A tyrosine, set in a helix just beyond a run of arginines, marks the site that an antibody Fv addresses on an archaeal GIY-YIG nuclease family protein. All structures and outcomes described here are computed, and none is measured.

Target: MPKLHESDITGKITCHNVPEVSGVYLITDLNGEVLYVGHSDCLRRRIAYLESGTELHTASRLLINYQSKSEKAFAHWIICENYKARERQLKQKYNPPWNKK

Starting design: VH: QVHLVQSGSELKKPGASVKVSCKASGYSITDYPMKWVRQAPGQGLEWMGWIGVEEDSQAYAQGFTGRFVFSLDTSVDTAFLEISSLKTEDTGIYYCATDLFEFGPEPFSVKISESVWGRGTLVTVSS VL: QSVLTQPPSASGTPGQSVNISCSGSSSNIGGQYVYWYQQLPGTAPKLLIYRNDERPSGVPDRFSGSKSDTSASLAISGLRSEDEADYYCATTDYSLDAYLFGGGTKLTVL

Numbering is sequential along each chain. Binder residues carry the prefix VH or VL, and unprefixed residues belong to the target. Each mutant is made from, and compared with, the baseline, the best design up to that point.

For VL p.Tyr94Phe, predicted affinity stays level with the baseline. The CDR-L3 tyrosine packs against Leu62 and Asn65, and phenylalanine against Arg61 and Asn65. The ring appears sufficient without its hydroxyl, and the baseline is unchanged.

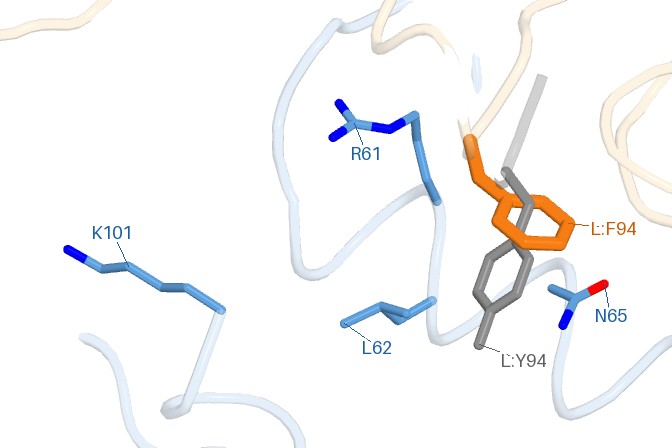
VL p.Tyr94Phe near Arg61, Leu62 and Asn65, with the old side chain in gray, the new one in orange and target residues in blue. Each close-up shows one of several predicted models, with close polar atoms joined by dashes; the text follows the consensus of the predictions, so the two can differ.

When VH p.Asp99Gly and VH p.Glu106Leu are examined together, the result is a large loss of predicted binding. The original CDR-H3 residues only graze Thr54 and Cys15, respectively, and the mutant cannot be placed reliably on the target. Such slight contacts do not explain the loss, although glycine may loosen the loop. Both mutations are dropped.

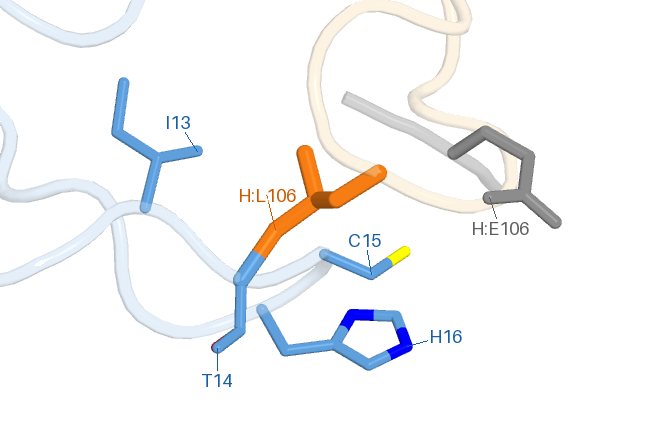
VH p.Glu106Leu beside Thr14, Cys15 and His16.

Evaluation of VH p.Phe108Leu gives a binder predicted to be about as tight as the baseline. Phenylalanine in CDR-H3 lies against Ile47, Glu51, Leu63, Ala73, Phe74 and Ala75. The smaller leucine reaches only Ala73, Phe74 and Ala75, which suggests that partial hydrophobic filling is tolerated. It is not adopted.

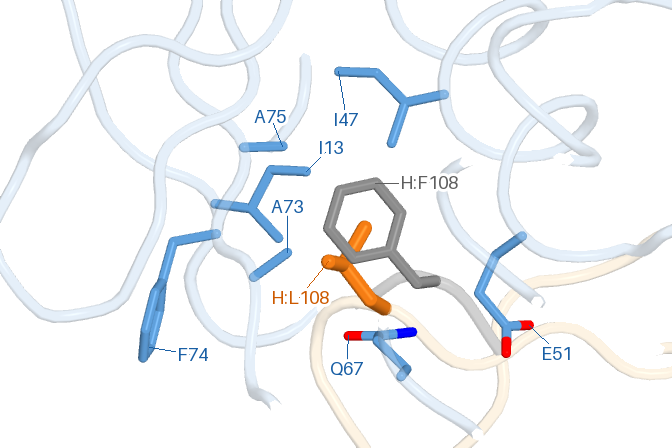
VH p.Phe108Leu with Ile47, Glu51, Ala73, Phe74 and Ala75.

On the computed evidence, VH p.Glu54Asp with VH p.Glu114Lys is neutral for binding. The shorter CDR-H2 acid gives up packing and backbone hydrogen bonds around Asp41, but keeps the hydrogen bond to Ser40 and the salt bridges to Arg45 and Arg46, which may matter more. VH residue 114 has no persistent target contact in either form. The baseline stands.

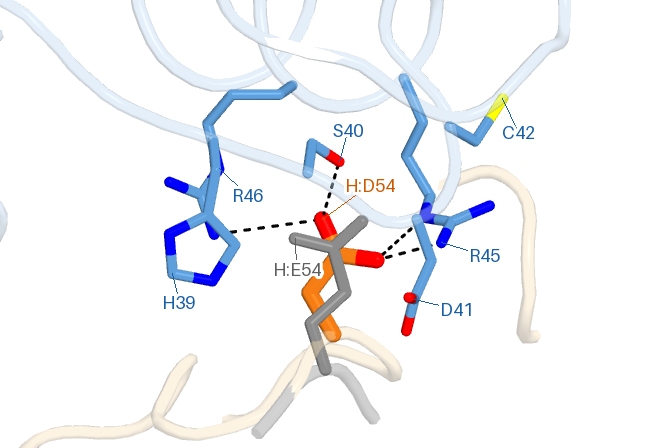
VH p.Glu54Asp with Ser40, Asp41, Arg45 and Arg46.

For VH p.Phe103Tyr, modelled affinity holds level. The CDR-H3 ring keeps its contact with Ala48 but leaves Arg44, and the added hydroxyl finds no target partner. Hydrogen bonds appear elsewhere, to Tyr49, Thr54 and Asn65, without net benefit. The mutation is not kept.

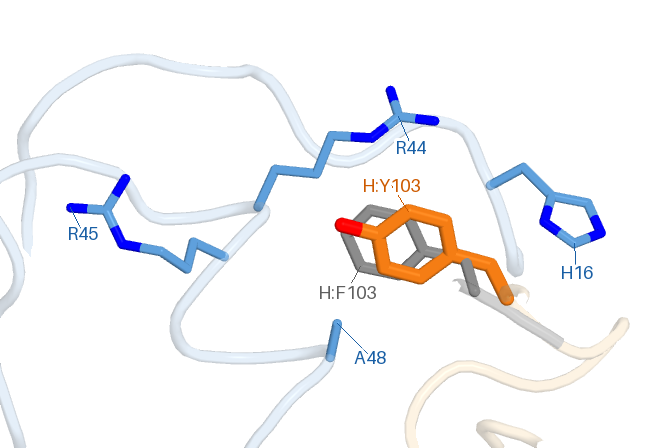
VH p.Phe103Tyr near Arg44 and Ala48.

Binding is next examined for VH p.Ser109Thr with VL p.Tyr33Gly, and the prediction is a loss. VH Ser109 only brushes Glu51, whereas VL Tyr33 in CDR-L1 hydrogen-bonds to it and packs against Ser52 and Ile64. The mutant has no dependable bound arrangement. Removal of the ring is the likelier cause, though it is not tested alone, and the pair is discarded.

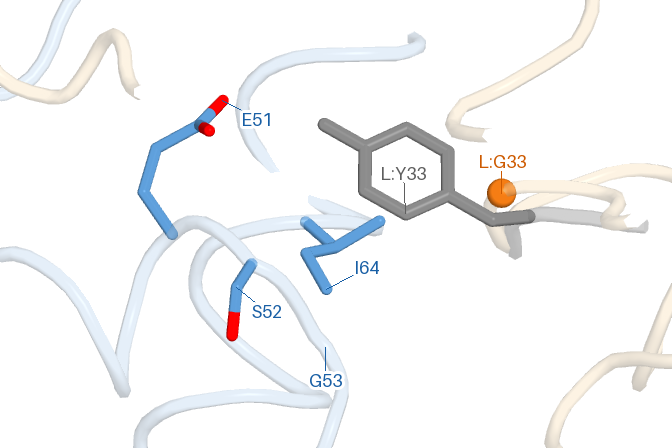
VL p.Tyr33Gly with Glu51, Ser52 and Ile64.

With VL p.Tyr94Lys, the binder is predicted to be looser than the baseline. A flexible cation replaces the ring that lay against Leu62 and Asn65, and the complex is no longer modelled with confidence. Since phenylalanine is tolerated, lost ring packing or repulsion from nearby Arg61 could be responsible. Tyrosine stays.

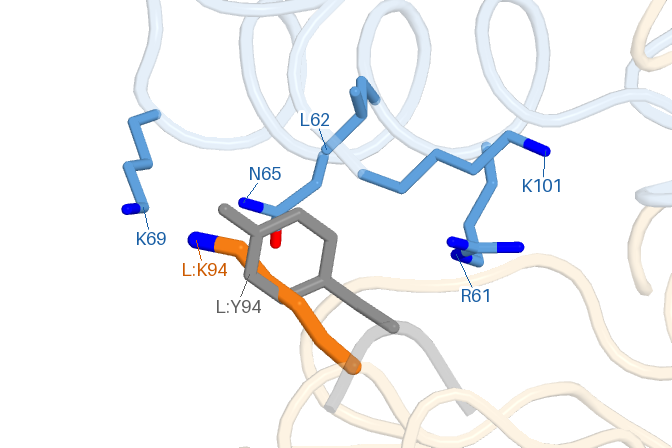
VL p.Tyr94Lys near Arg61, Leu62 and Asn65.

By prediction, VH p.Pro33Asn is a gain for binding. Proline in CDR-H1 simply packs against Tyr49. Asparagine preserves that packing, hydrogen-bonds to Tyr49 through its own backbone and adds a hydrogen bond to Glu55. The gain plausibly comes from the backbone and side-chain donors that proline lacks. This mutant becomes the baseline.

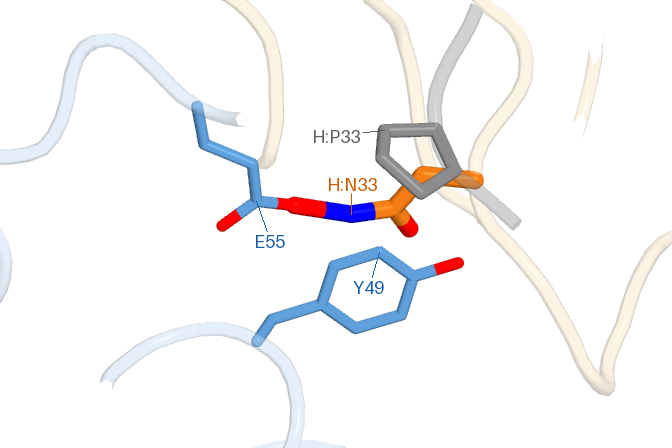
VH p.Pro33Asn with Tyr49 and Glu55.

For VL p.Gly31Asp, predicted affinity falls. The CDR-L1 glycine skims Ile64, Asn65 and Ser68, while aspartate packs against Asn65 and hydrogen-bonds to it. The added contacts do not account for the decline, which may reflect the cost of partly burying a charge or of losing glycine's backbone freedom. Glycine is retained.

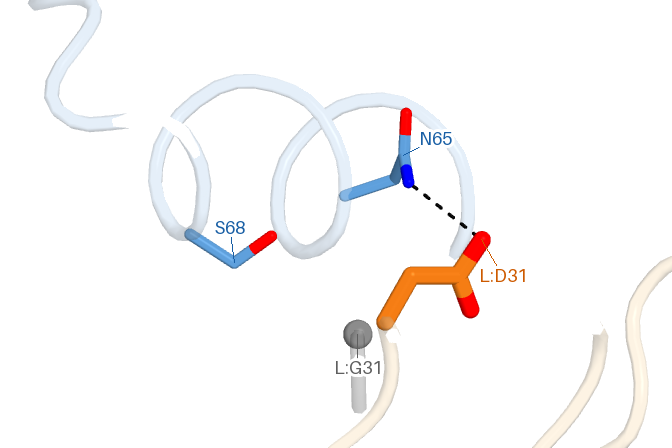
VL p.Gly31Asp beside Asn65 and Ser68.

The combination of VH p.Glu102Asp and VH p.Phe108Trp yields a predicted gain over the baseline. VH Asp102 forms a salt bridge with Arg44, where glutamate had no lasting contact. VH Trp108 keeps the phenylalanine's packing, reaches Ile47, and hydrogen-bonds to Gln67 and the Ala73 backbone. An indole suits a hydrophobic patch with a polar rim, but this mutant cannot apportion the credit. Both mutations are carried forward.

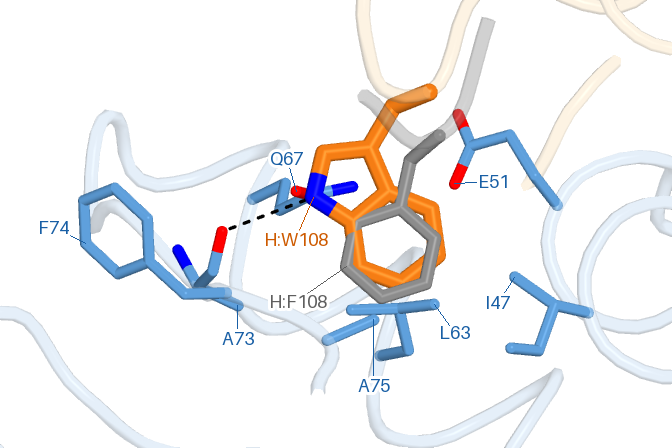
VH p.Phe108Trp with Ile47, Leu63, Gln67, Ala73 and Phe74.

Evaluated together, VH p.Tyr32Pro and VL p.Tyr99Gln produce a looser binder in the model. Proline still packs against Tyr49, and the CDR-L3 glutamine touches Leu56 where tyrosine touched Thr54. Despite a new salt bridge between VH Asp31 and Arg46, the VH Asn33 backbone bond to Tyr49 disappears, as does VH Trp50 packing on Glu55. Proline may distort CDR-H1. Neither mutation is kept.

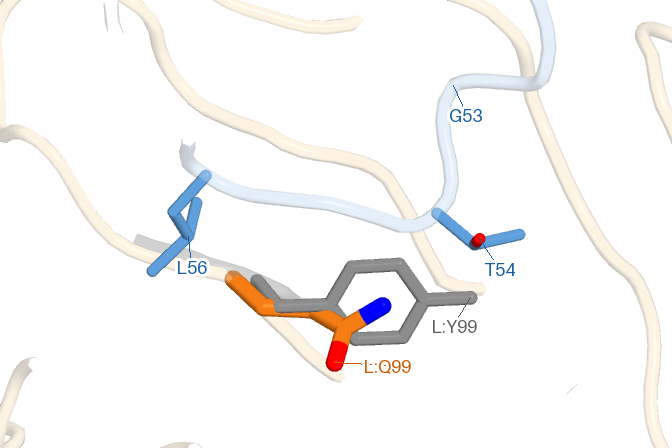
VL p.Tyr99Gln near Thr54 and Leu56.

As computed, VH p.Tyr32Pro with VL p.Tyr94Phe is a loss for binding. Proline now scarcely reaches Tyr49. Phenylalanine keeps packing against Arg61 but lacks the hydrogen bonds that VL Tyr94 makes to Arg61 and Asn65 in this baseline. Suspicion falls on proline, which is shared with the previous mutant, because phenylalanine alone was neutral earlier. The baseline remains.

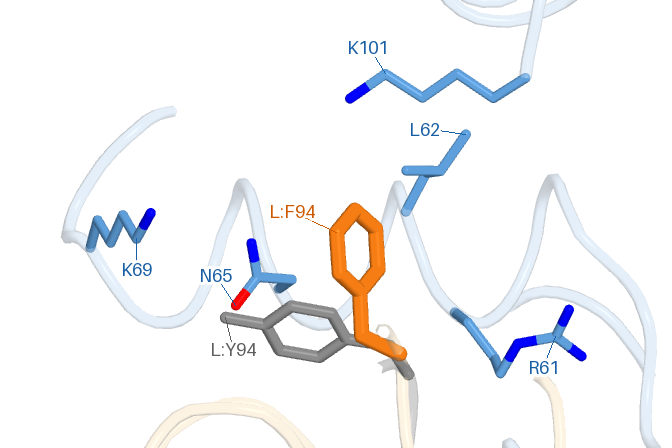
VL p.Tyr94Phe with Arg61 and Asn65.

For VH p.Asp31Leu with VH p.Phe103Gln, predicted affinity rises. Leucine preserves the backbone hydrogen bond to Arg45 and adds packing against that residue. Glutamine gives up the ring's contacts with Ile13, Ile47 and Ala48, but packs against His16, Val18 and Arg44 and hydrogen-bonds to Arg44 and the Val18 backbone. An amide seems well matched to these polar groups, although either mutation could drive the gain. The pair enters the baseline.

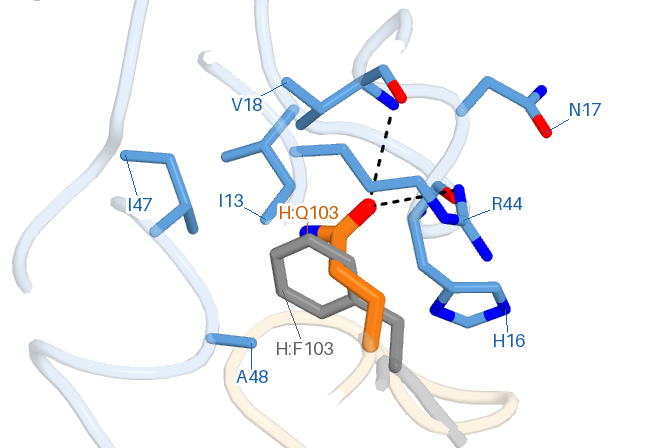
VH p.Phe103Gln with His16, Val18 and Arg44.

VL p.Tyr94Phe is examined on this new baseline, and the predicted result is parity. Both rings pack against Arg61 and Asn65, and phenylalanine also touches Leu62. The hydroxyl again appears dispensable, and the mutation is not adopted.

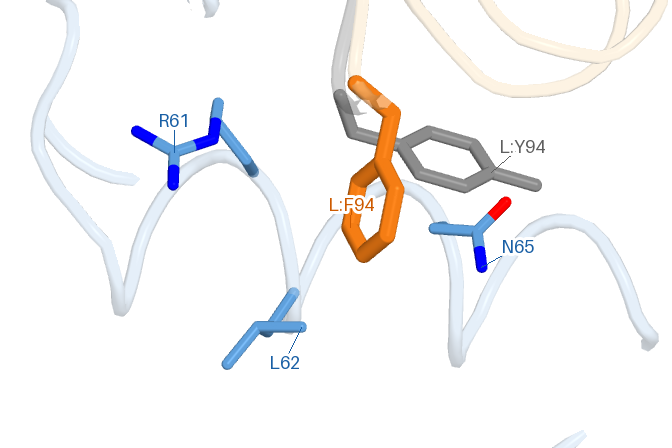
VL p.Tyr94Phe with Arg61, Leu62 and Asn65.

Evaluation of VH p.Asn33Leu with VH p.Gln103Phe gives a binder expected to be looser than the baseline. Leucine keeps the Tyr49 contacts but packs against Glu55 without hydrogen-bonding to it. Phenylalanine regains hydrophobic contacts and bonds to His16 through its own backbone, yet loses the hydrogen bonds to Val18 and Arg44. The amides appear more useful than the extra packing, though their shares are unresolved, and both stay.

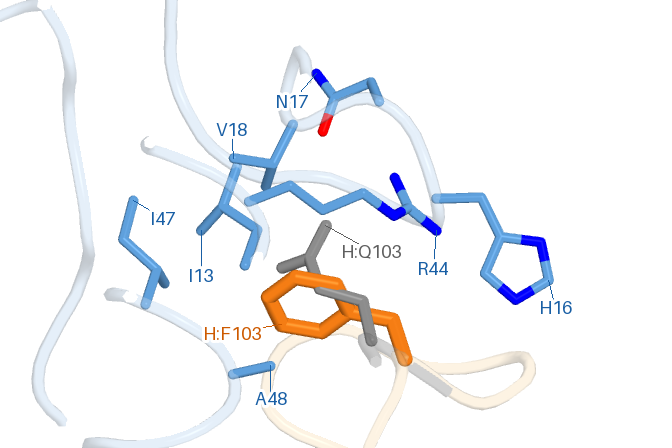
VH p.Gln103Phe with Ile13, His16, Val18, Arg44 and Ile47.

In the model, VH p.Trp108Phe is a loss for binding. Phenylalanine packs against the same residues as tryptophan but cannot hydrogen-bond to Gln67 or the Ala73 backbone, and some contacts with Arg45 and Tyr49 lapse elsewhere. This single reversion supports a contribution from tryptophan itself, probably through its indole NH. Tryptophan is retained.

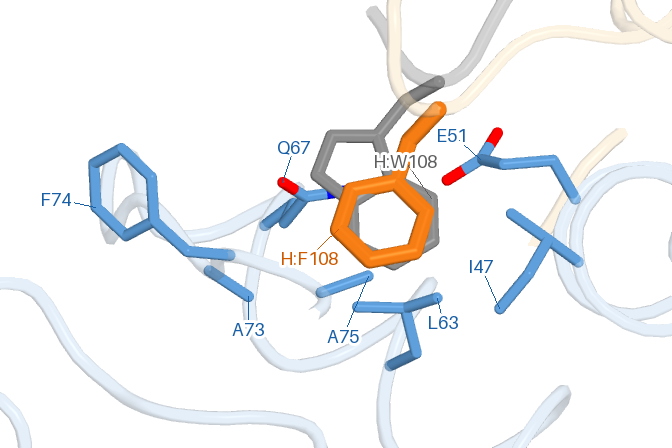
VH p.Trp108Phe with Ile47, Gln67, Ala73 and Phe74.

For VH p.Lys35Leu, predicted affinity falls sharply. The CDR-H1 lysine has no stable target contact, and leucine merely grazes Thr54. Contacts with Arg45 shift from VH Leu31 and VH Tyr32 to VH Thr30 and VH Glu54. These changes hardly explain so large a loss; lysine may support the loops or complement nearby Glu55. The mutation is discarded.

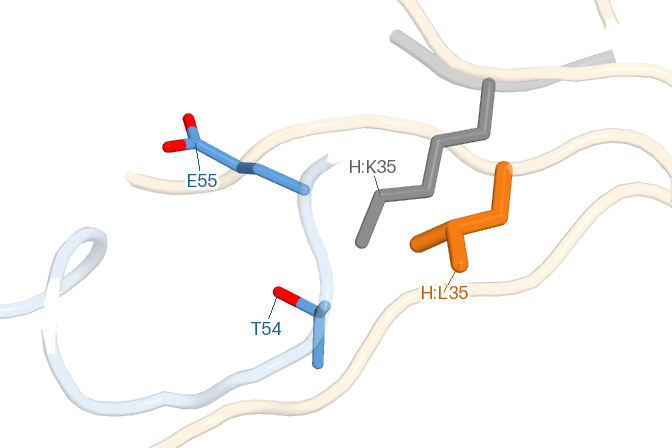
VH p.Lys35Leu near Thr54 and Glu55.

The best design overall carries p.Asp31Leu, p.Pro33Asn, p.Glu102Asp, p.Phe103Gln and p.Phe108Trp, all in VH. It is predicted to bind far better than the starting design, with moderate confidence in the modelled interface.

Final design: VH: QVHLVQSGSELKKPGASVKVSCKASGYSITLYNMKWVRQAPGQGLEWMGWIGVEEDSQAYAQGFTGRFVFSLDTSVDTAFLEISSLKTEDTGIYYCATDLFDQGPEPWSVKISESVWGRGTLVTVSS VL: QSVLTQPPSASGTPGQSVNISCSGSSSNIGGQYVYWYQQLPGTAPKLLIYRNDERPSGVPDRFSGSKSDTSASLAISGLRSEDEADYYCATTDYSLDAYLFGGGTKLTVL

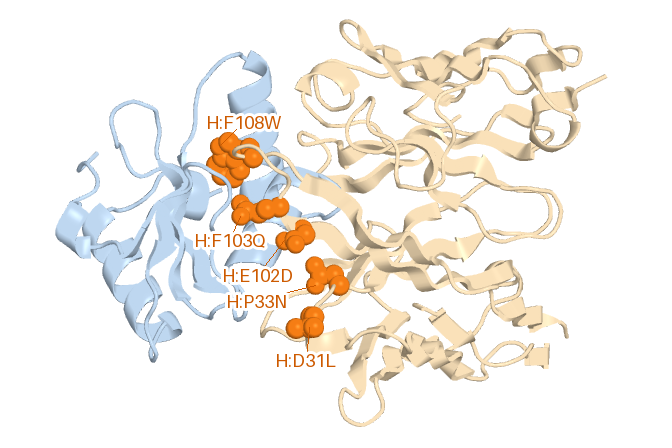
The final complex, with the target in pale blue, the binder in pale orange and side chains that differ from the start as orange spheres.

For this target, the predictions favor packing combined with well-placed hydrogen bonds. The clearest preferences are tryptophan at VH 108, filling the patch around Ile47, Leu63 and Phe74 while bonding to its rim, and asparagine at VH 33, engaging Tyr49 and Glu55. With support only from paired mutations, they also favor leucine at VH 31 against Arg45, and aspartate at VH 102 and glutamine at VH 103 beside Arg44. The modelled interface further rests on an acid at VH 54 facing Arg46, an aromatic ring at VL 94 against Arg61 and Asn65, and VL Tyr33 at Glu51 and Ile64. The untested salt bridges from VL Arg51 to Glu51 and from VL Asp97 to Arg61 are present in both the starting and final designs.

The predictions disfavor lysine at VL 94, aspartate at VL 31 and, less certainly, proline at VH 32 and glycine at VL 33. They also caution against treating residues with little target contact as free to change, since replacing VH Lys35, or VH Asp99 and VH Glu106 together, causes the largest computed losses.